The target is the PhnB protein from Gracilibacillus.

Target sequence: MPVNPYLMLNGNAREVIEFYEKAFQTEPAEIMTYGDIPGPENETPEEMKSLVVHGRIFIDGTPIMFSDVTPDMEYKEGNNVNLTVVSDNVELLKNAYKILQEDGKLEMEMQKTFWSENYAKLTDKFGIHWQLSSE

Starting minibinder: MSLLEKTKVFLKLVEKMQKKGTKDARVVFKEDPDVKRLVEEIINDLKNKENAGHIKFARLFVRVMTEDGGPPNAKLFLKYFELSLKELIKSLQ

The predicted pose of the binder on its target:
């Protein structure tokens, strides 16, 4: 029933996951890399061993999933999708705002709007677009 | 059934999934309670051994087939899962 984000990343998915663990104060993610797969070592190229097959965190109960593109896939960042966090946990939103803006671009500083006491819009350093909104 | 026999049955199911395409794989997995039970029994048999990687990968397979969206490179995912099961079978013989 729910629509959940699945982020495709360009070789840095572990770094992105760890960044969001800090921003949203999540439990440590379950991450599997191509190097974690048991089997003949000669079947996994060295350059793929650190690439993430699948990772998952929960932001306020919602699963967010991650993979790295493989060498046979194209990677392209877009600008027309935003991840919007709506929460009554203002302290969580303020922590995320502090962390997510590091080396990113603030589009709207956290401020009161007619729909939210605490609203921010930003692009983080990994090119992911966020909206943070208190209930 | 022994762990070896269960793993051989599971490998054959994975091989079928590759031949039929990934769309049918989730339908088969969700509609056949025997398949899910087989994988859970394999996971349980592996818990008391130095098979942490196989346990982790088997759990991911179940999660991808039942609740998560799968990795976008589905063919590669199934290929590596098939190779992992073949290695497990070899180690049990």
């Amino acid at each position: 029933m729910p629509v959940n984000p699945y982020l495709m990343l360009n070789g840095n998915a572990r770094e992105v996951i760890e960044f969001y663990e800090k921003a949203f104060q999540t439990e440590p993610a379950e991450i599997m890399t191509y190097g974690d797969i048991p089997g003949p070592e000669n079947e996994t190229p060295e350059e793929m061993k650190s690439l993430v097959v699948h990772g998952r965190i929960f932001i306020d109960g919602t699963p967010i999933m991650f993979s790295d593109v493989t060498p046979d896939m194209e990677y392209k960042e877009g600008n027309n999708v935003n991840l919007t966090v709506v929460s009554d946990n203002v302290e969580l939103l303020k922590n995320a705002y502090k962390i997510l803006q590091e080396d990113g671009k603030l589009e709207m500083e956290m401020q009161k709007t007619f729909w939210s006491e605490n609203y921010a819009k930003l692009t983080d350093k990994f090119g992911i677009h966020w909206q943070l909104s208190s209930e | 059934m022994s762990l070896l026999e269960k793993t051989k049955v599971f490998l054959k199911l994975v091989e079928k999934m590759q031949k039929k395409g990934t769309k049918d794989a989730r339908v088969v997995f969700k509609e056949d309670p025997d398949v899910k039970r087989l994988v859970e029994e394999i996971i349980n048999d592996l818990k008391n051994k130095e098979n942490a990687g196989h346990i982790k990968f088997a759990r991911l397979f179940v999660r991808v087939m039942t609740e998560d969206g799968g990795p976008p490179n589905a063919k590669l995912f199934l290929k590596y899962f098939e190779l992992s099961l073949k290695e497990l079978i070899k180690s049990l013989q």

All structures and binding outcomes here are computed predictions, not measurements.

## Round 1

How do the binder swaps H54V, P71L and Y80K change binding?

Result: They erode predicted binding. On helix 5, K80 gains hydrogen bonds to target T44 and the E43 backbone but loses tyrosine's contact with target Y34. On helix 4, V54 only grazes target P38, while loop residue 71 moves from target V53 to H54. Lost ring packing may outweigh the new bonds. The starting sequence remains the working design.

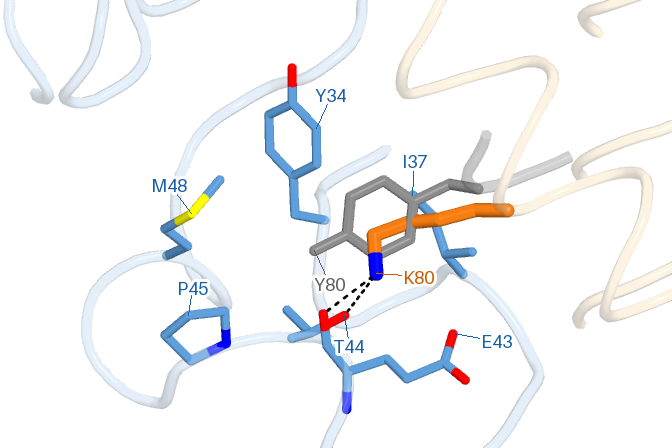
Y80K near target Y34, I37, E43 and T44, with the old side chain gray, the new one orange and target residues blue. In every panel, a dashed line is a polar contact in that particular model; some don't hold up in repeat predictions, and the text doesn't count them.

## Round 2

Does the G21E, E87K, S91E variant gain or lose affinity?

Result: It gains predicted affinity and becomes the working design. The contacts do not explain why: position 87 on helix 5 still rests on target G39, and neither nearby E91 nor loop residue E21 holds a lasting contact. Lysine may be a better neighbour for the acidic target E41 and E43.

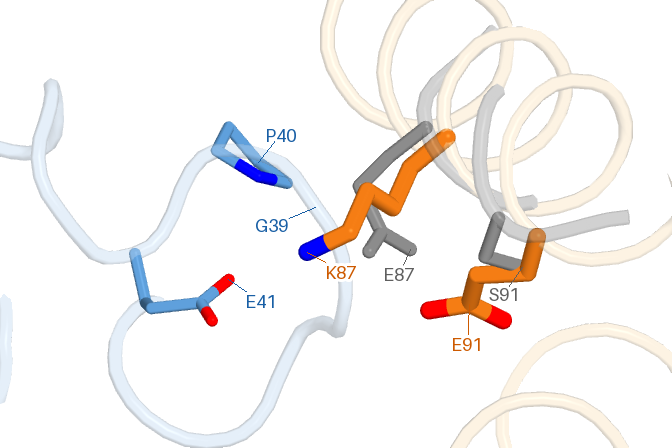
E87K and S91E beside target G39, P40 and E41.

## Round 3

What does K6M do to recognition of the target?

Result: Modelled recognition improves, and M6 is carried forward. Neither side chain at this helix 1 position engages the target, so the effect is presumably indirect. The pose shifts: binder F57, L60 and V64 gain contacts with target D36, E30 and H54 respectively, while binder K56 lets go of target I31, M32 and D36.

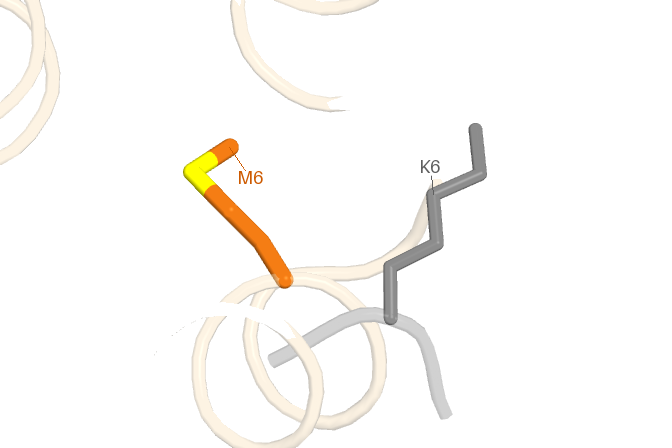
K6M, with the old binder overlaid on the new pose and no target residue close enough to draw.

## Round 4

How does P72V alter binding?

Result: It erodes predicted binding and is dropped. In the loop between helices 4 and 5, proline lies against target Y6 and M8. Valine keeps M8 and adds target M73 and a backbone hydrogen bond to S67, but loses Y6. Helix 4 contacts also rearrange, suggesting that the rigid proline helps seat the binder.

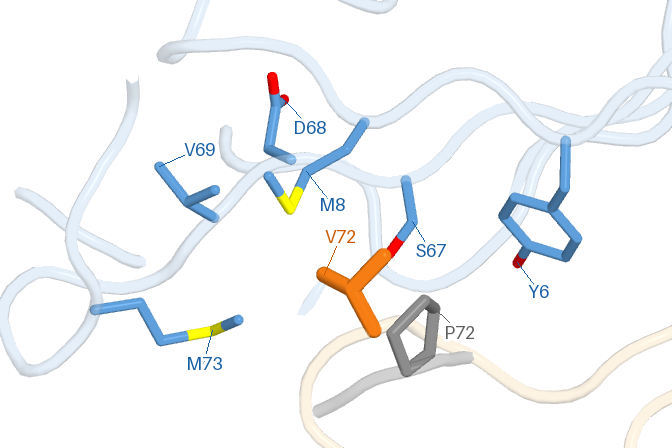
P72V among target Y6, M8, S67 and M73.

## Round 5

Do F61L, F77L and E91M raise or lower affinity?

Result: Predicted affinity falls sharply. On helix 5, the smaller L77 keeps target Y34, I37 and V53 but loses M32, and binder L76 leaves target D72. Position 61 still only brushes target M32, and 91 still meets target P40. These modest changes single out no culprit, and all three swaps are discarded.

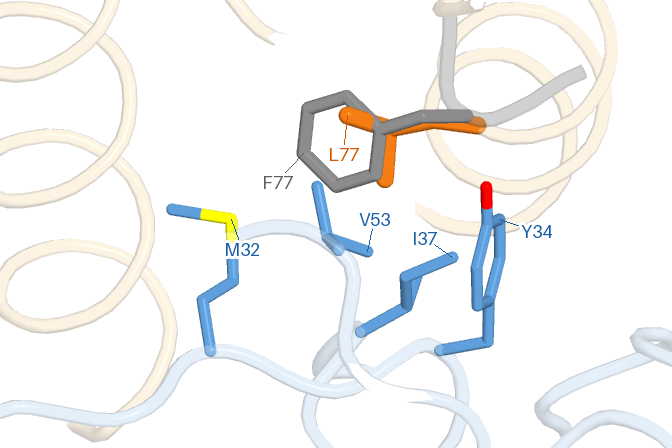
F77L among target M32, Y34, I37 and V53.

## Round 6

How do D68T, Y80V and L88M affect recognition?

Result: Modelled recognition suffers badly. On helix 4, D68 forms a salt bridge with target R56 and a hydrogen bond to target H54; neutral threonine makes neither. The shorter V80 gives up target E43 and P45, touching I37 and T44. M88 spreads across target P38 to P40, apparently without making up the difference.

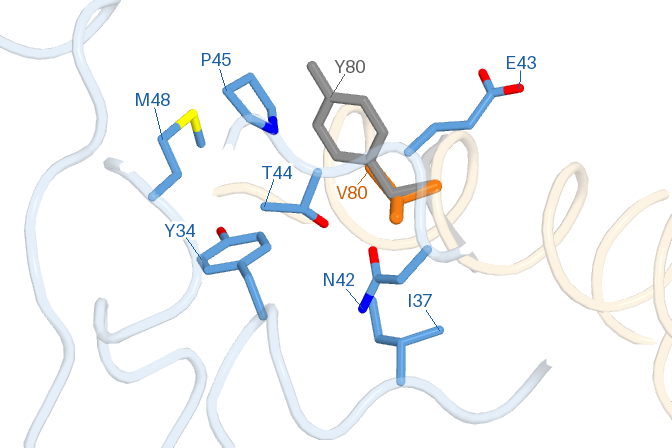
Y80V near target I37, E43, T44 and P45.

## Round 7

What happens to binding with F57Y, R63M and L83M?

Result: Predicted binding weakens greatly. On helix 4, uncharged M63 loses arginine's salt bridge to target E30. Y57 keeps the same partners but brings a hydroxyl to the largely nonpolar patch of target M32, I37 and P38. Either could be costly. On helix 5, M83 touches target E43 as leucine does.

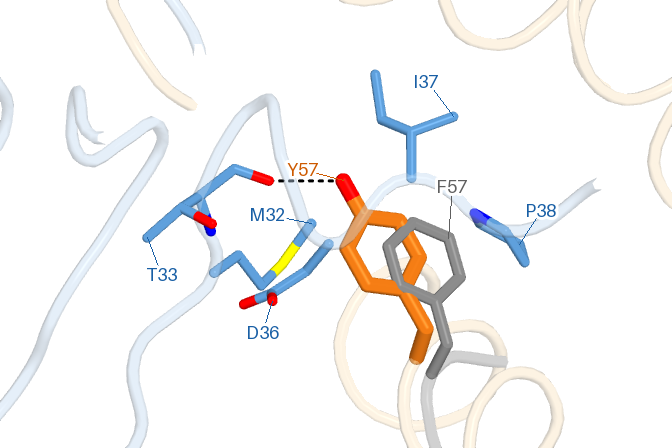
F57Y against target M32, D36, I37 and P38.

## Round 8

Is affinity gained or lost with G70F, P72V and S84W?

Result: Much of the predicted affinity is lost. In the binder loop, F70 finds no steady partner, and V72 trades target Y6 and M8 for M73. On helix 5, W84 keeps serine's hydrogen bond to the target P38 backbone and adds packing, but binder F81 and L88 lose target P38 and P40. The bulky ring may displace its neighbours.

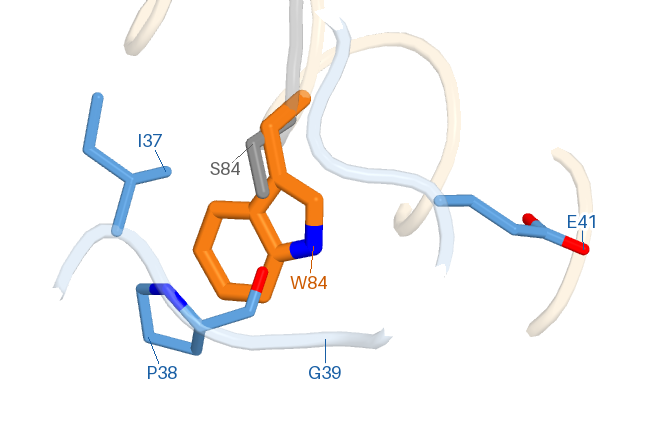
S84W beside target I37, P38 and G39.

## Round 9

What is the effect of R26L, E67R and E91H on recognition?

Result: Predicted recognition suffers, though the contacts offer little explanation. Position 26 on helix 2 stays off the interface, and H91 keeps target P40. On helix 4, E67 only skims target R56, but reversing its charge may create repulsion.

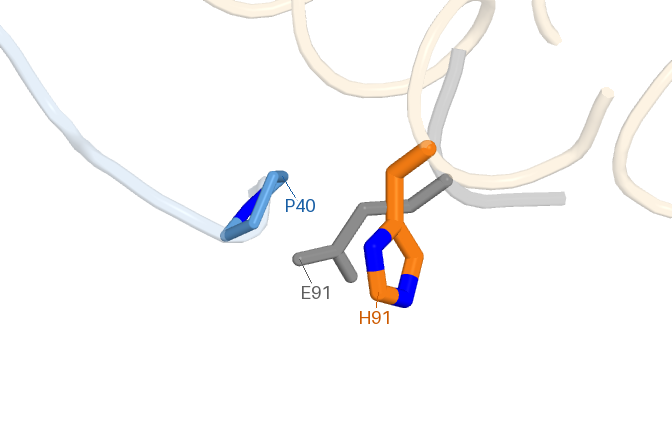
E91H next to target P40.

## Round 10

How do F57Y, R63D and E91W change binding?

Result: They severely erode predicted binding. The binder cannot be placed reliably, so its new contacts are unknown. One plausible cause is that D63 puts a negative charge where arginine pairs with the negative target E30. The ring changes at 57 and 91, beside the target loop spanning I37 to P40, may contribute.

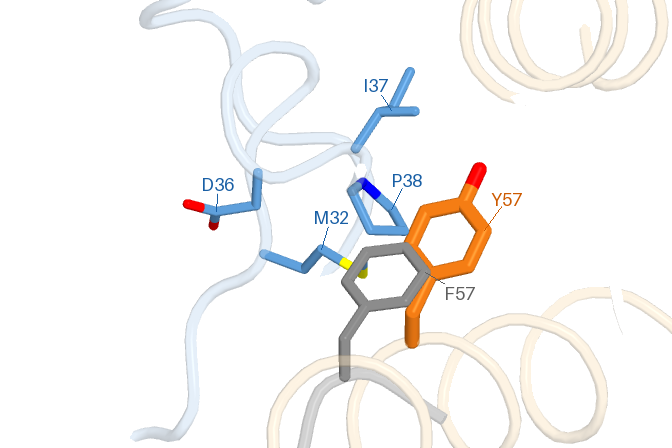
F57Y with target M32, D36, I37 and P38.

## Round 11

Does the R63K, F77D, Y80F variant gain or lose affinity?

Result: It loses predicted affinity heavily, and no trustworthy pose emerges. K63 preserves a positive charge and F80 a ring, so suspicion falls on D77, which puts a charge where phenylalanine lies among the hydrophobic target M32, Y34, I37 and V53.

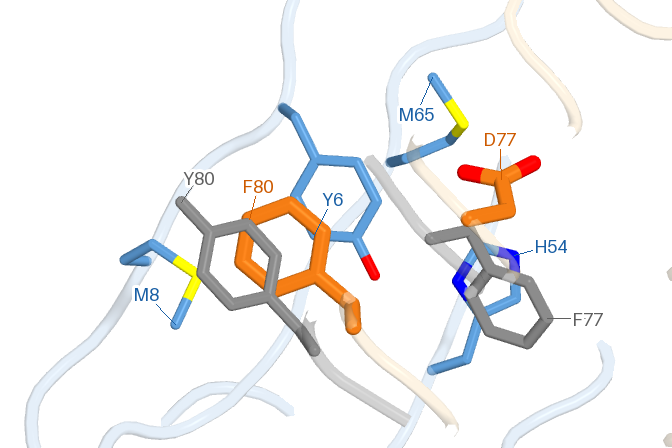
Y80F and F77D with target Y6, M8, H54 and M65, the old binder overlaid on the new pose.

## Round 12

How well is the target recognised after R63N, L76F and K87R?

Result: Modelled recognition is far poorer. The short, neutral N63 reaches neither target E30 nor R56. On helix 5, F76 adds target P71 and R87 keeps the salt bridges to target E41 and E43, although R87 leaves target P40 and binder F81 leaves target P38. The missing E30 pairing is again a candidate.

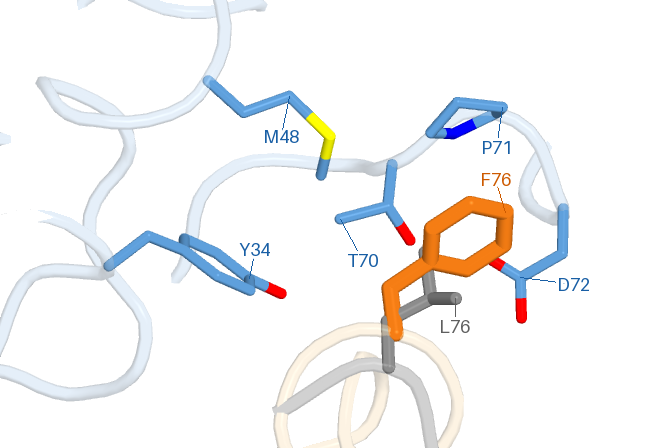
L76F near target M48, T70, P71 and D72.

## Round 13

What do F57I, F61L and E91Q do to binding?

Result: They greatly erode predicted binding. F57 spans target M32, D36, I37 and P38, whereas isoleucine reaches only P38. L61 loses a faint contact with target M32, and Q91 hardly meets target P40. A broad ring probably covers this surface better than a branched chain.

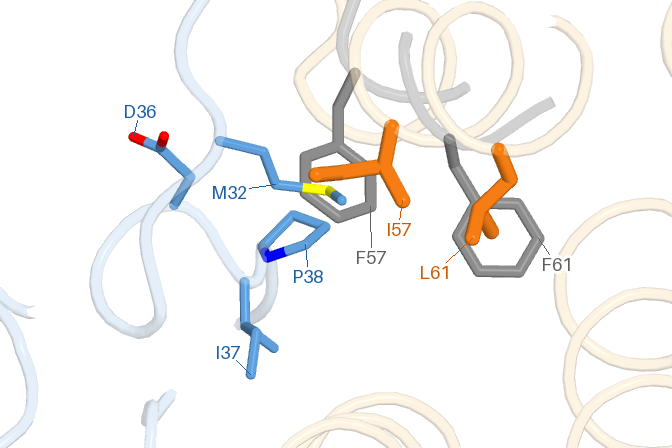
F57I and F61L near target M32, D36, I37 and P38.

## Round 14

Does affinity rise or fall with F57Y, V64I and Y80V?

Result: Computed affinity falls steeply. Y57 loses target I37, and V80 touches only I37 in place of target E43, T44 and P45. On helix 4, I64 keeps target H54. Thinner coverage of the long target loop may be responsible.

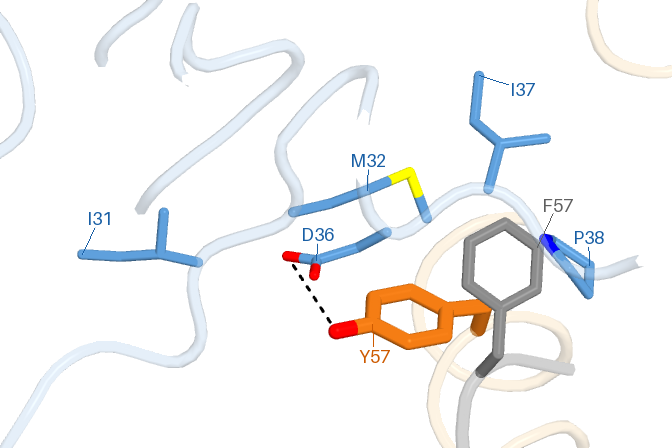
F57Y alongside target I31, M32, D36, I37 and P38.

## Round 15

How does F77Q affect recognition?

Result: Predicted recognition suffers greatly. Glutamine retains target Y34 but loses M32, I37 and V53. The pose shifts, separating binder F57, P72 and L76 from target D36, Y6 and D72 respectively. As a lone swap, this is good evidence that the hydrophobic patch prefers a nonpolar partner at 77.

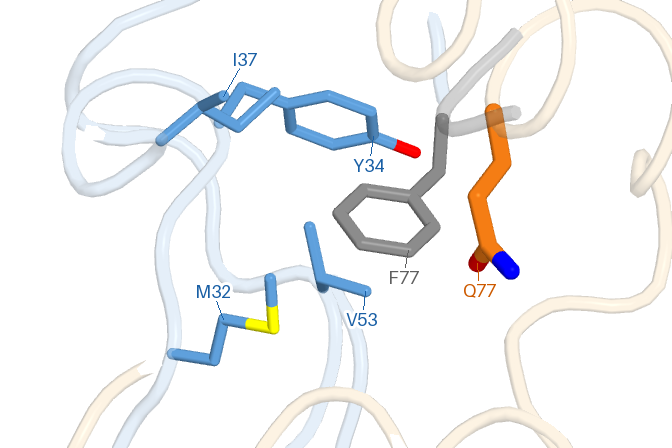
F77Q among target M32, Y34, I37 and V53.

## Round 16

How do V64Q, P71V and N73Y change binding?

Result: They leave predicted binding about as it is, and are not kept. Q64 still meets target H54, and V71 moves there from target V53. In the same binder loop, Y73 gives up target T70 and M73, and P72 loses target M8. These positions may be tolerant, or their effects may cancel.

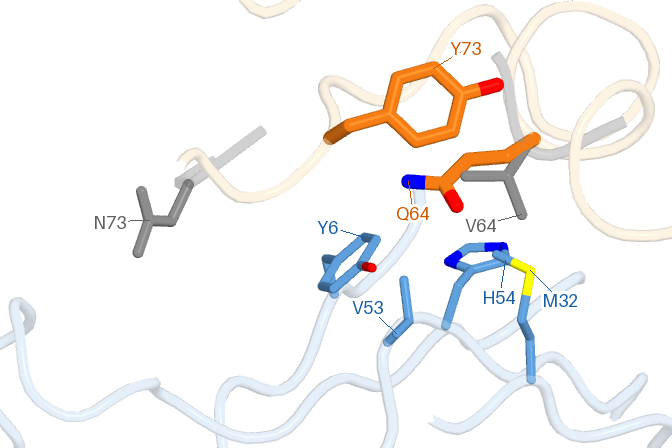
N73Y and V64Q with target Y6, M32, V53 and H54, the old binder overlaid on the new pose.

## Round 17

Do R63K, N73P and Y80V add or cost affinity?

Result: They cost a great deal of predicted affinity, leaving the pose uncertain. Valine lacks the ring that lies along target E43 to P45, proline may distort the binder loop, and lysine may not reproduce arginine's pairing with target E30. Their shares cannot be separated.

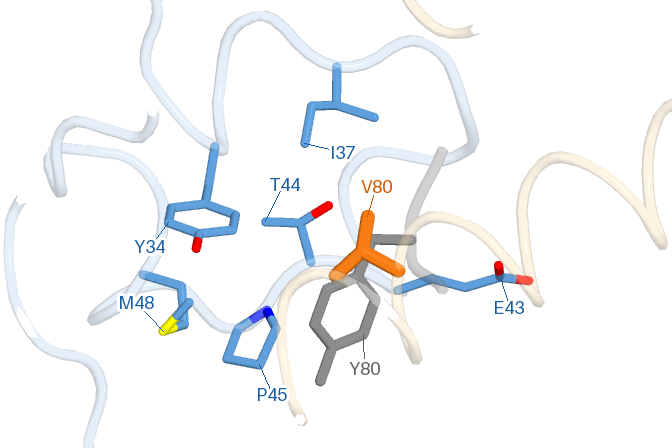
Y80V with target Y34, I37, E43, T44 and P45.

## Round 18

What becomes of recognition with F57K, V64H and D68Y?

Result: Modelled recognition deteriorates severely, with no dependable placement of the binder. All three swaps lie on helix 4. K57 brings charge to a mostly nonpolar patch, H64 adds bulk opposite target H54, and Y68 cannot form a salt bridge with target R56. Any of them could contribute.

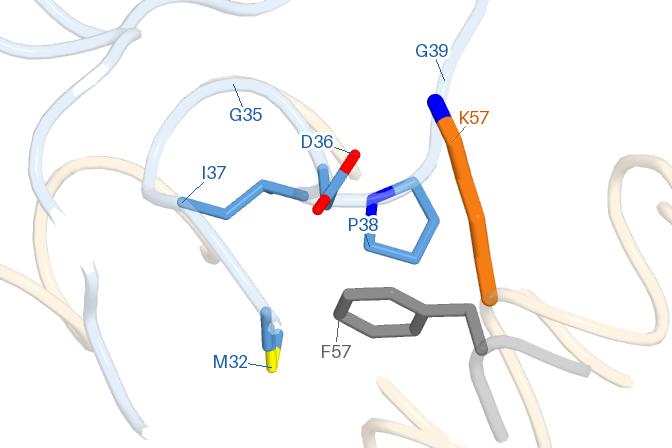
F57K with target M32, D36, I37 and P38.

## Round 19

How do K47N, H54F and F77L alter binding?

Result: They strongly boost predicted binding, and all are kept. Binder H54 has no steady contact in the working design, whereas F54 settles against target P38, a favorable kind of pairing between an aromatic ring and proline. L77 holds target M32, I37 and V53 while releasing Y34, and loop residue 47 stays off the interface. F54 is the likeliest contributor, though it is not tested alone. Leucine evidently can serve at 77, despite round 5.

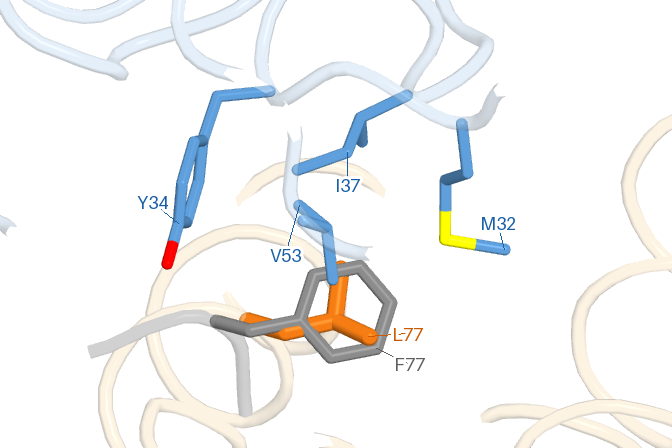
F77L beside target M32, Y34, I37 and V53.

## What this target wants

The best design comes from round 19 and is predicted to bind far better than the start. It carries K6M, G21E, K47N, H54F, F77L, E87K and S91E.

Final sequence: MSLLEMTKVFLKLVEKMQKKETKDARVVFKEDPDVKRLVEEIINDLNNKENAGFIKFARLFVRVMTEDGGPPNAKLLLKYFELSLKKLIKELQ

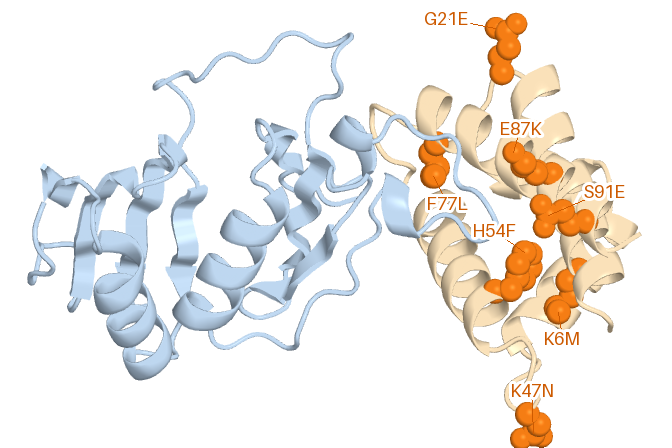
The final complex, with the target pale blue, the binder pale orange and side chains that differ from the start as orange spheres.

The predictions favor nonpolar cover over target M32, I37, P38 and V53, supplied by phenylalanines at binder 54 and 57 and leucine or phenylalanine at 77. Along the adjoining target loop, they favor binder Y80 against E43 to P45, a small S84 bonding to the P38 backbone, and a positive residue at 87 near E41 and E43.

Elsewhere, they favor binder R63 paired with target E30, binder D68 with target R56 and H54, and binder P72 against target Y6 and M8. Binder M6 helps from outside the interface.

Single swaps argue against glutamine at 77 and valine at 72. Combined swaps suggest, less firmly, avoiding charge at 77, a smaller side chain at 80, and replacement of binder F57, R63 or D68, even by a similar residue.